Biochemist: Our target is a bacterial HxlR family transcriptional regulator: MTSRRHDPDVCGVTAAISVIDGKWKTSLLWLLESGPHRPAELRRRLPGLTEKVLTQALREMEADGLVDREVYDVLPPKTVYSLTGFGRDLAEALAPLSDWGHRRLERLADSRSA

The starting minibinder has 75 residues: SEMEELEREEQELLDQIDDVEVDFETNVATALDEGKNGLSPEAVAAKIAKAEKEYEESMALLNKQLAEVRARMGQ

In silico complex, binder last:
């Protein structure tokens, strides 16, 4: 890629992909689209998601402006995560990509059946 | 039924324990990040000590409540 100019949308697509990279962030985005969740609820819905991995993913998503963290002043504290408007915009933008991905999975399944 | 209600109470306490673990990790990670961004080592240590105290108090309360619910369930 020496002197050739990248498509400007590669920077935009790269920027979008960078906030959902890793194993869990797209799943967290989809779960939070349905409404606010406590961390324990997210872990129950995503088997294999450890406390440490969830903590890091949520912190990165918060830093990227995708989720809000609300802490209620009680003992023990109650903490709830929800999508920001920007996070919901991203979830909506990913829907066509999800459709494309499902078509790819169908192509892989058909090629094995052939 | 009373058993179904006790099971919901038990699950809620287990959920709160999970939430306290995530909160503790979040608070420690945040304090360490603030240290990387110029907060003094003394202030970082104070924030971590505060998170540790909140964790200990929350877990003592939750473990006590969990034991009480389990005793009512006959366990």
């Amino acid at each position: 890629m020496t002197s050739r100019r990248h498509d400007p949308d590669v920077c935009g697509v790269t920027a979008a992909i960078s906030v959902i990279d890793g194993k869990w962030k797209t799943s967290l985005l989809w779960l939070l689209e349905s409404g606010p969740h406590r961390p324990a609820e997210l872990r129950r819905r995503l088997p294999g998601l450890t406390e440490k991995v969830l903590t890091q993913a949520l912190r990165e998503m918060e830093a990227d402006g995708l989720v809000d963290r609300e802490v209620y002043d009680v003992l023990p504290p109650k903490t709830v995560y929800s999508l920001t408007g920007f996070g919901r915009d991203l979830a909506e933008a990913l829907a066509p990509l999800s459709d494309w991905g499902h078509r790819r999975l169908e192509r892989l399944a058909d090629s094995r059946s052939a | 039924s009373e058993m179904e209600e006790l099971e919901r109470e038990e699950q809620e306490l287990l959920d709160q324990i999970d939430d306290v673990e995530v909160d503790f990790e979040t608070n420690v990670a945040t304090a360490l990040d603030e240290g990387k961004n110029g907060l003094s080592p003394e202030a970082v240590a104070a924030k971590i000590a505060k998170a540790e105290k909140e964790y200990e108090e929350s877990m003592a309360l939750l473990n006590k409540q969990l034991a009480e619910v389990r005793a009512r369930m006959g366990q």

What does the site look like?

Structural biologist: It is rich in positive charge, from the target's Arg38, Arg43, Arg44, Arg59 and Arg69, and the binder's acidic first helix lies across it. The binder's second helix meets a nonpolar target loop of Leu75, Pro76 and Pro77. Every structure, gain, loss and neutral result here is a computational estimate, not a measurement.

Biochemist: True or false: aspartate in place of the binder's Thr30 weakens binding.

Structural biologist: False, predicted binding is stronger. Thr30, on the first helix, only grazes the target's Arg59, whereas aspartate forms a salt bridge with it, which probably explains the gain. The backbone of the binder's Ala29 also picks up a hydrogen bond to that arginine. This design becomes the baseline, the best so far, on which the next round builds.

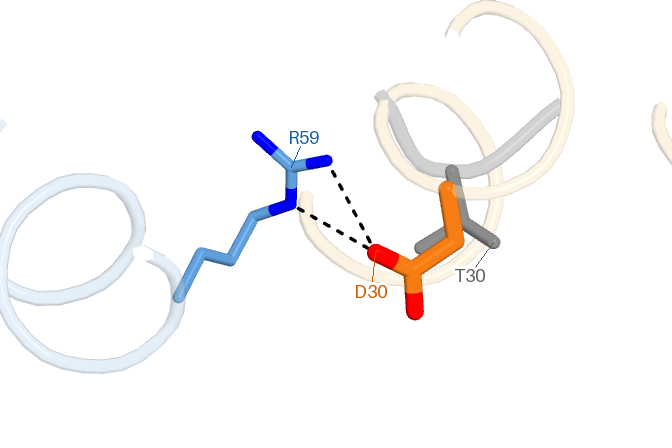
Aspartate in place of Thr30 beside the target's Arg59, with the old side chain gray, the new one orange and the target blue. The close-ups each come from a single predicted structure, whose polar contacts are dashed; some don't hold up in repeat predictions, and the text doesn't count them.

Biochemist: What do asparagine in place of Asp15 and leucine in place of Asp19 do to the strength of the complex?

Structural biologist: They weaken it greatly in the prediction. In the baseline, Asp15 pairs with the target's Arg44, while Asp19 pairs with its Arg38 and hydrogen bonds to its Ala40 backbone. Removing both charges plausibly undoes that anchoring, though the variant has no reliable pose to inspect. The baseline stays.

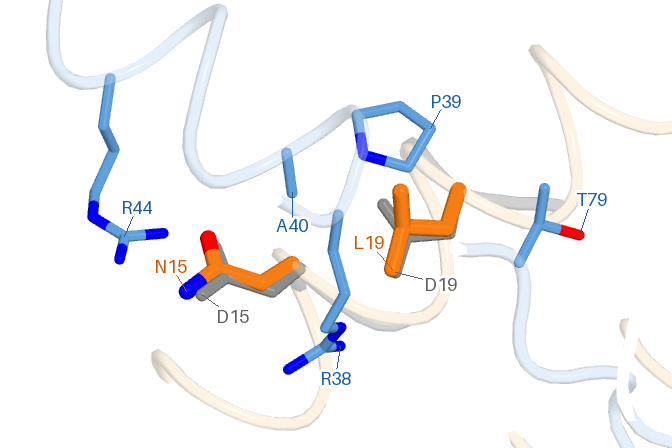
Asparagine in place of Asp15 and leucine in place of Asp19, overlaid on the earlier pose near the target's Arg38, Ala40 and Arg44.

Biochemist: Would tyrosine in place of Phe24 tighten or loosen the grip?

Structural biologist: Neither, going by the prediction. Neither ring makes lasting contact with the target from this first-helix position, so the added hydroxyl seems to have nothing to offer. Phe24 stays.

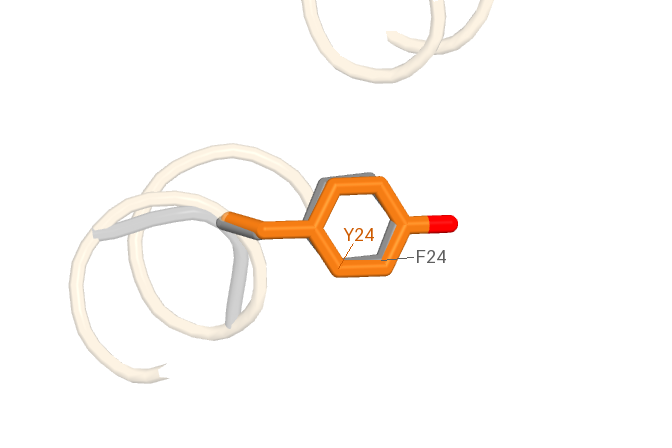
Tyrosine in place of Phe24, with no target residue near enough to draw.

Biochemist: Is binding gained or reduced with glutamate in place of Asp19 and serine in place of Glu21?

Structural biologist: Predicted binding is sharply reduced, so both are dropped. Glu21 only brushes the target's Glu51, while Asp19 fits against its Arg38, Pro39 and Ala40. Glutamate keeps the charge but may be too long for that spot. This is tentative, since two residues change and the variant cannot be placed with confidence.

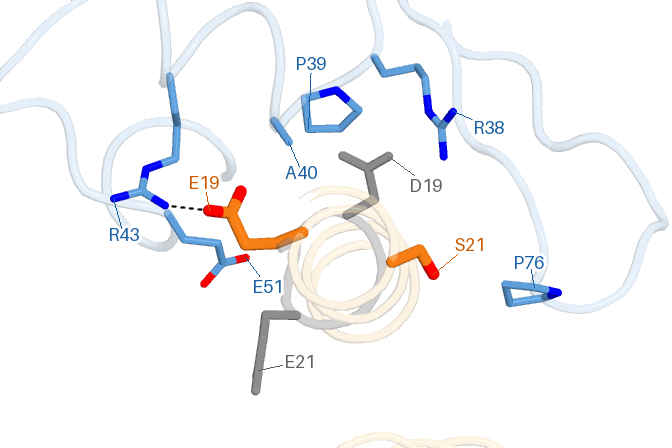
Glutamate in place of Asp19 and serine in place of Glu21, with the target's Arg38, Pro39, Ala40 and Glu51.

Biochemist: True or false: arginine in place of Thr26, with threonine in place of Ser58, makes a weaker binder.

Structural biologist: True, it is predicted to be far weaker. Thr26 rests against the target's Arg59 and Arg69, and Ser58, on the second helix, against its Pro76. A new arginine beside two others could be repelled, but no dependable pose emerges, and either mutation may contribute. Neither is kept.

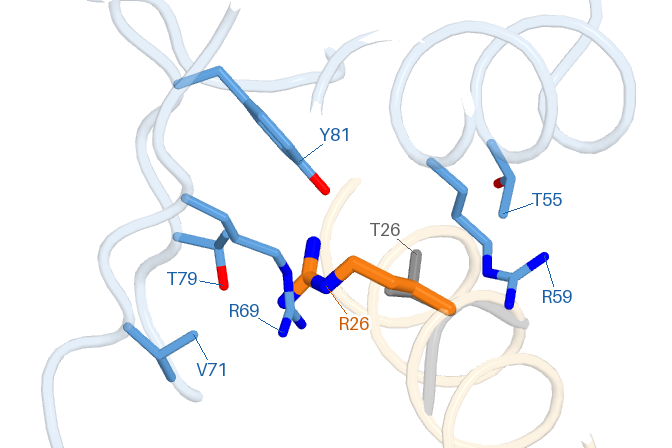
Arginine in place of Thr26, overlaid on the earlier pose near the target's Thr55, Arg59 and Arg69.

Biochemist: How do proline in place of Asp19 and tyrosine in place of Val22 affect the complex?

Structural biologist: The modelled complex is much weaker, and the baseline stands. Proline cannot form Asp19's salt bridge to the target's Arg38 and tends to disrupt helices. Tyrosine may be too bulky where Val22 meets the target's Pro39 and Glu51. With the variant's placement uncertain, both explanations remain inferences.

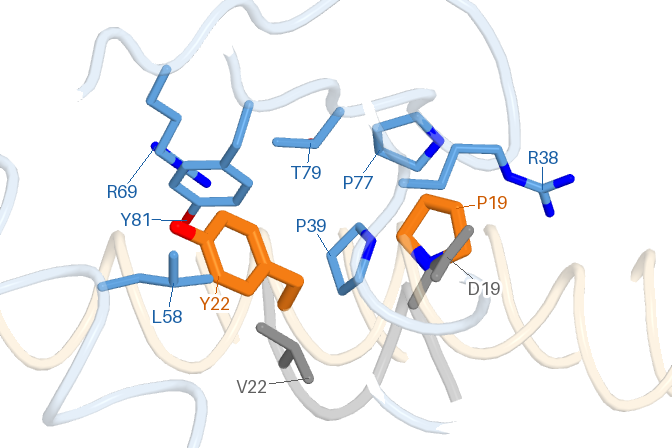
Proline in place of Asp19 and tyrosine in place of Val22, overlaid on the earlier pose near the target's Arg38, Pro39 and Tyr81.

Biochemist: Would aspartate in place of Glu57 tighten or loosen the hold?

Structural biologist: Likely neither, as computed binding is about the same. Glu57, on the second helix, just skims the target's Leu75, and the shorter aspartate has no regular partner, so there seems little to lose. Glu57 remains.

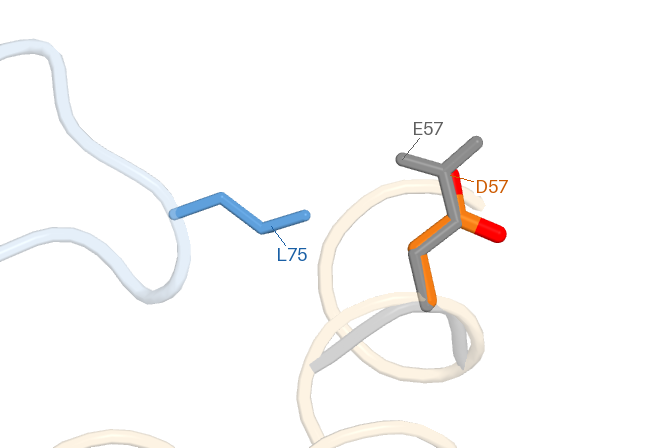
Aspartate in place of Glu57, near the target's Leu75.

Biochemist: Do we gain or lose binding with glutamate in place of Asp15 and isoleucine in place of Glu54?

Structural biologist: The prediction is a gain. Asp15 bridges only to the target's Arg44, while the longer glutamate reaches its Arg38 too. On the second helix, Glu54 has no stable contact, but isoleucine lies against the target's Pro77, a good nonpolar match. The binder's Leu61 also meets the target's Pro76. Either mutation could be responsible, and both enter the baseline.

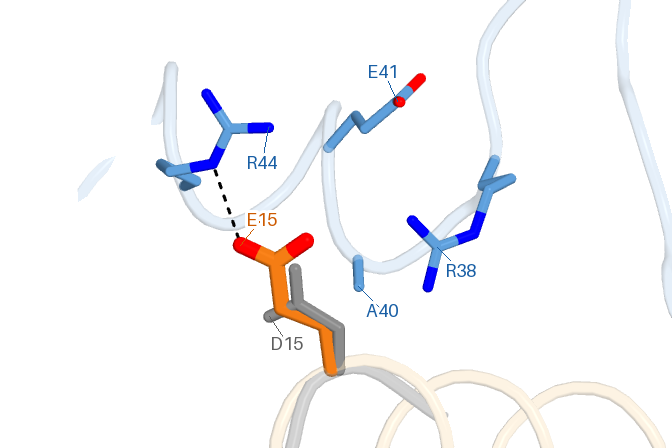
Glutamate in place of Asp15, with the target's Arg38, Ala40, Glu41 and Arg44.

Biochemist: True or false: leucine in place of Glu15 and asparagine in place of Asp18 weaken binding.

Structural biologist: True, by the prediction. Both new residues still touch the target's Ala40, but Glu15's salt bridges to its Arg38 and Arg44 vanish, as does Asp18's to its Arg43. Packing alone apparently cannot replace charge pairing here, so the acids stay.

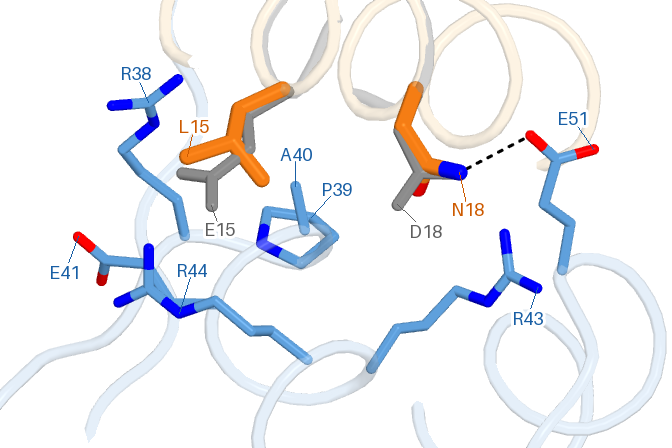
Leucine in place of Glu15 and asparagine in place of Asp18, with the target's Arg38, Ala40, Arg43 and Arg44.

Biochemist: What does phenylalanine in place of Leu62 do to binding strength?

Structural biologist: It is expected to lower it. Either residue contacts the target's Pro76, but with phenylalanine the binder's Glu57 loses the target's Leu75, and Ser58 loses that same proline. The larger ring may push the second helix away from the loop. Leu62 is retained.

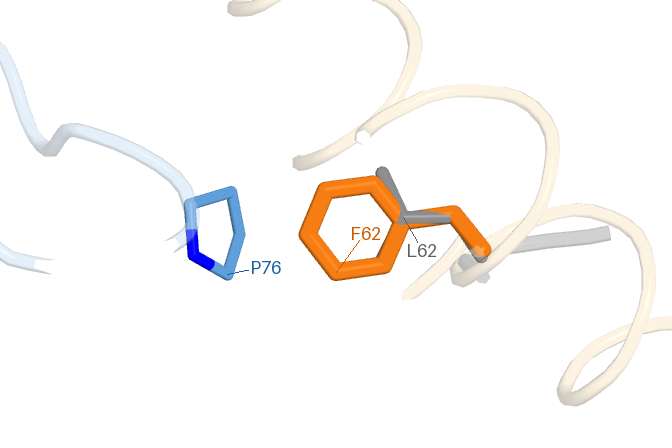
Phenylalanine in place of Leu62, beside the target's Pro76.

Biochemist: Would isoleucine in place of Asp23 and methionine in place of Glu25 tighten or loosen the grip?

Structural biologist: They are predicted to tighten it. Position 23 trades a salt bridge to the target's Arg69 and a hydrogen bond to its Thr79 for packing against its Pro77, Lys78 and Thr79. Methionine gives up a hydrogen bond to the target's Thr55 but still touches that residue and Glu51, and adds Lys52. It also removes a negative charge beside the target's Glu51, which may help.

Nearby, the binder's Thr26 and Asn27 let go of the target's Arg69, while Asp30 pairs with it, and the binder's Val20 reaches the target's Pro77. I cannot divide the credit, and both mutations join the baseline.

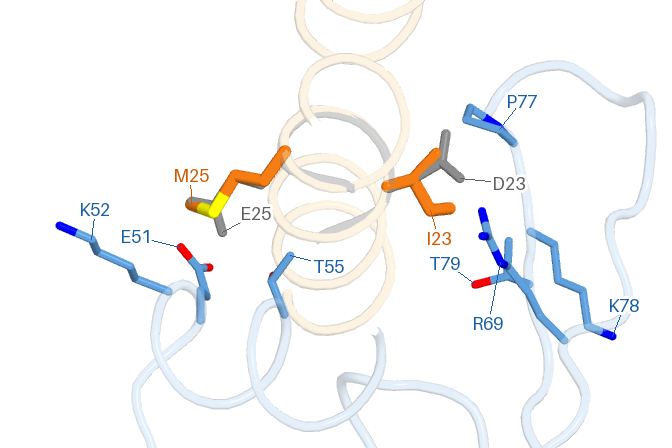
Isoleucine in place of Asp23 and methionine in place of Glu25, with the target's Glu51, Lys52, Thr55, Arg69, Pro77, Lys78 and Thr79.

Biochemist: Is binding gained or reduced with aspartate in place of Glu12?

Structural biologist: Neither, the computed result is essentially unchanged. The shorter side chain loses Glu12's salt bridge to the target's Arg38, perhaps cheaply because the binder's Glu15 and Asp19 already engage that arginine. The baseline keeps Glu12.

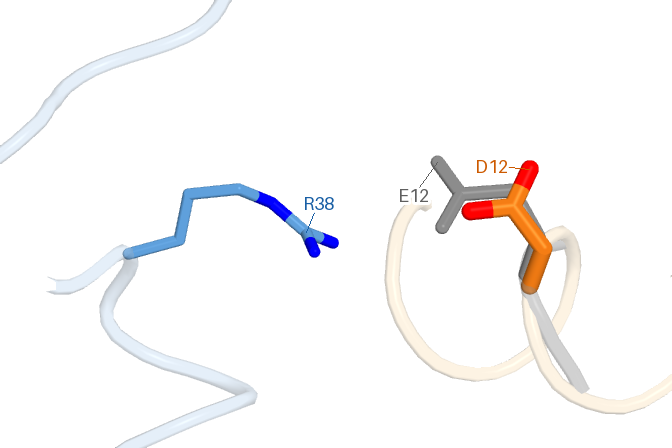
Aspartate in place of Glu12, near the target's Arg38.

Biochemist: True or false: threonine in place of Ile54 makes the binder weaker.

Structural biologist: False, predicted binding barely shifts. Both side chains branch close to the backbone and both sit against the target's Pro77, so the smaller one appears sufficient. Ile54 carries forward.

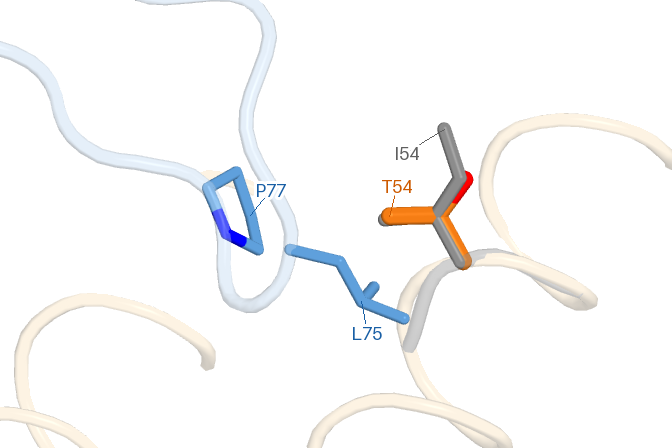
Threonine in place of Ile54, with the target's Leu75 and Pro77.

Biochemist: What does proline in place of Asp18 do to the complex?

Structural biologist: It weakens the modelled binding. Proline still touches the target's Glu51, but loses the salt bridge to its Arg43 and the contact with its Ala40. The binder's neighbouring Asp19 and Val20 lose packing too, so helix distortion may add to the cost of the missing charge. Asp18 stays.

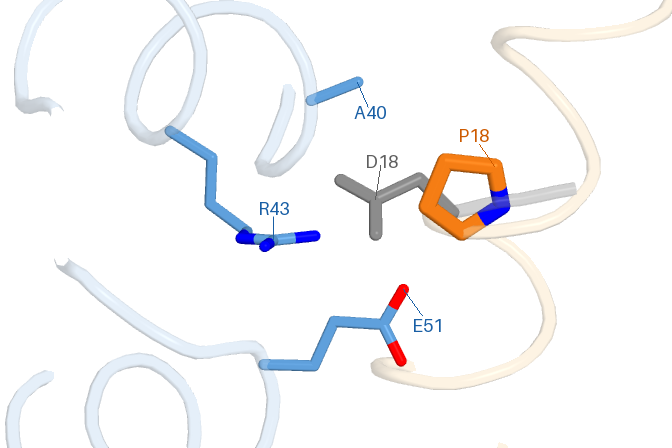
Proline in place of Asp18, with the target's Ala40, Arg43 and Glu51.

Biochemist: Would aspartate in place of Glu15 and glutamate in place of Ala29 tighten or loosen the hold?

Structural biologist: Neither, according to the prediction, so the baseline is unchanged. Aspartate keeps the bridge to the target's Arg44 and loses the one to its Arg38. Glu29 makes the same packing and backbone hydrogen bond to the target's Arg59 as alanine, without adding a salt bridge. The mutations could each be neutral or could offset one another.

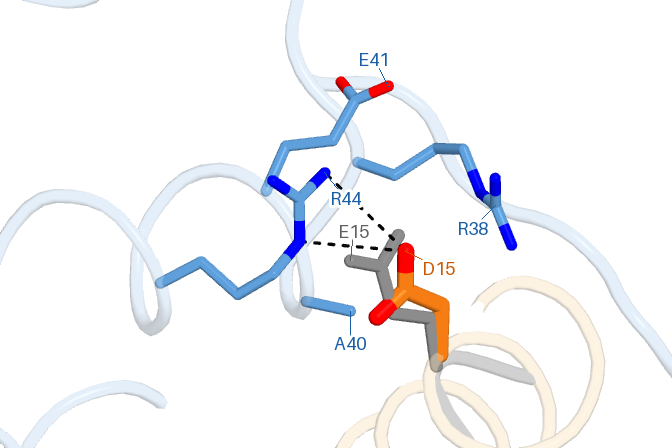
Aspartate in place of Glu15, with the target's Arg38, Ala40, Glu41 and Arg44.

Biochemist: Is binding gained or reduced with tryptophan in place of Ile54 and valine in place of Ser58?

Structural biologist: Predicted binding is heavily reduced, and neither is adopted. Tryptophan still meets the target's Pro77, while position 58 moves from the target's Pro76 to Pro77. The binder's Gln16 gains a contact, but its Ile23, Glu57 and Leu61 lose the target's Lys78, Leu75 and Pro76, respectively. The combined bulk probably disturbs the fit around the loop.

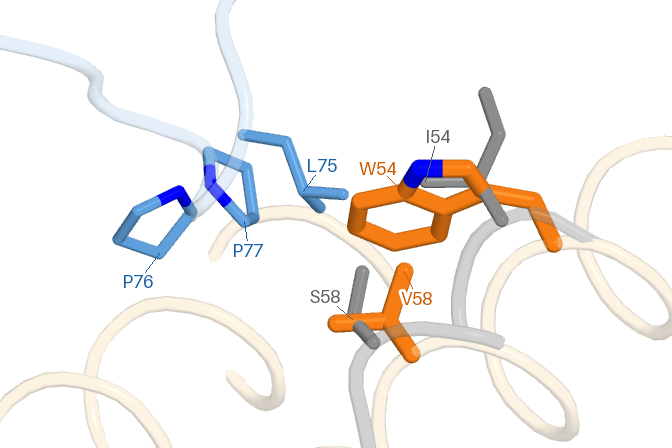
Tryptophan in place of Ile54 and valine in place of Ser58, with the target's Leu75, Pro76 and Pro77.

Biochemist: Which design comes out best overall?

Structural biologist: The one carrying Glu15, Ile23, Met25, Asp30 and Ile54, which is predicted to bind far better than the start, with a confidently modelled interface: SEMEELEREEQELLEQIDDVEVIFMTNVADALDEGKNGLSPEAVAAKIAKAEKIYEESMALLNKQLAEVRARMGQ

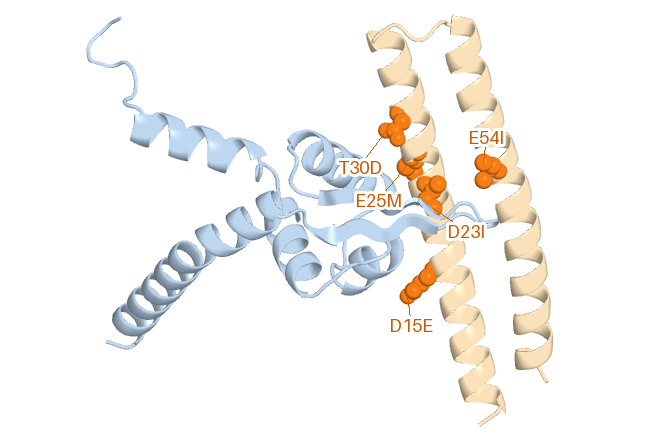
The whole final complex, with the target pale blue, the binder pale orange and side chains that differ from the start as orange spheres.

Biochemist: So what does this target want from a binder?

Structural biologist: The predictions favor a helix that lines acids up with the target's arginines: position 15 with Arg44, Asp18 with Arg43, Asp19 with Arg38, Asp30 with Arg59 and Arg69, and Asp33 with Arg59. Either acid seems acceptable at 15. Every variant lacking Asp19 fares much worse, although each carries a second mutation.

Between those acids, they favor nonpolar side chains, with Val22 retained and Ile23 and Met25 supported as a pair. Against the target's proline loop, they favor modest size: isoleucine or threonine at binder position 54, serine at 58 and leucine at 61 and 62. Binder positions 12, 24 and 57 tolerate conservative mutations.

They argue against neutralizing the acids at 15, 18 and 19, putting proline in that stretch or adding bulk against the loop, and, less certainly, against a positive charge at 26 or a large ring at 22.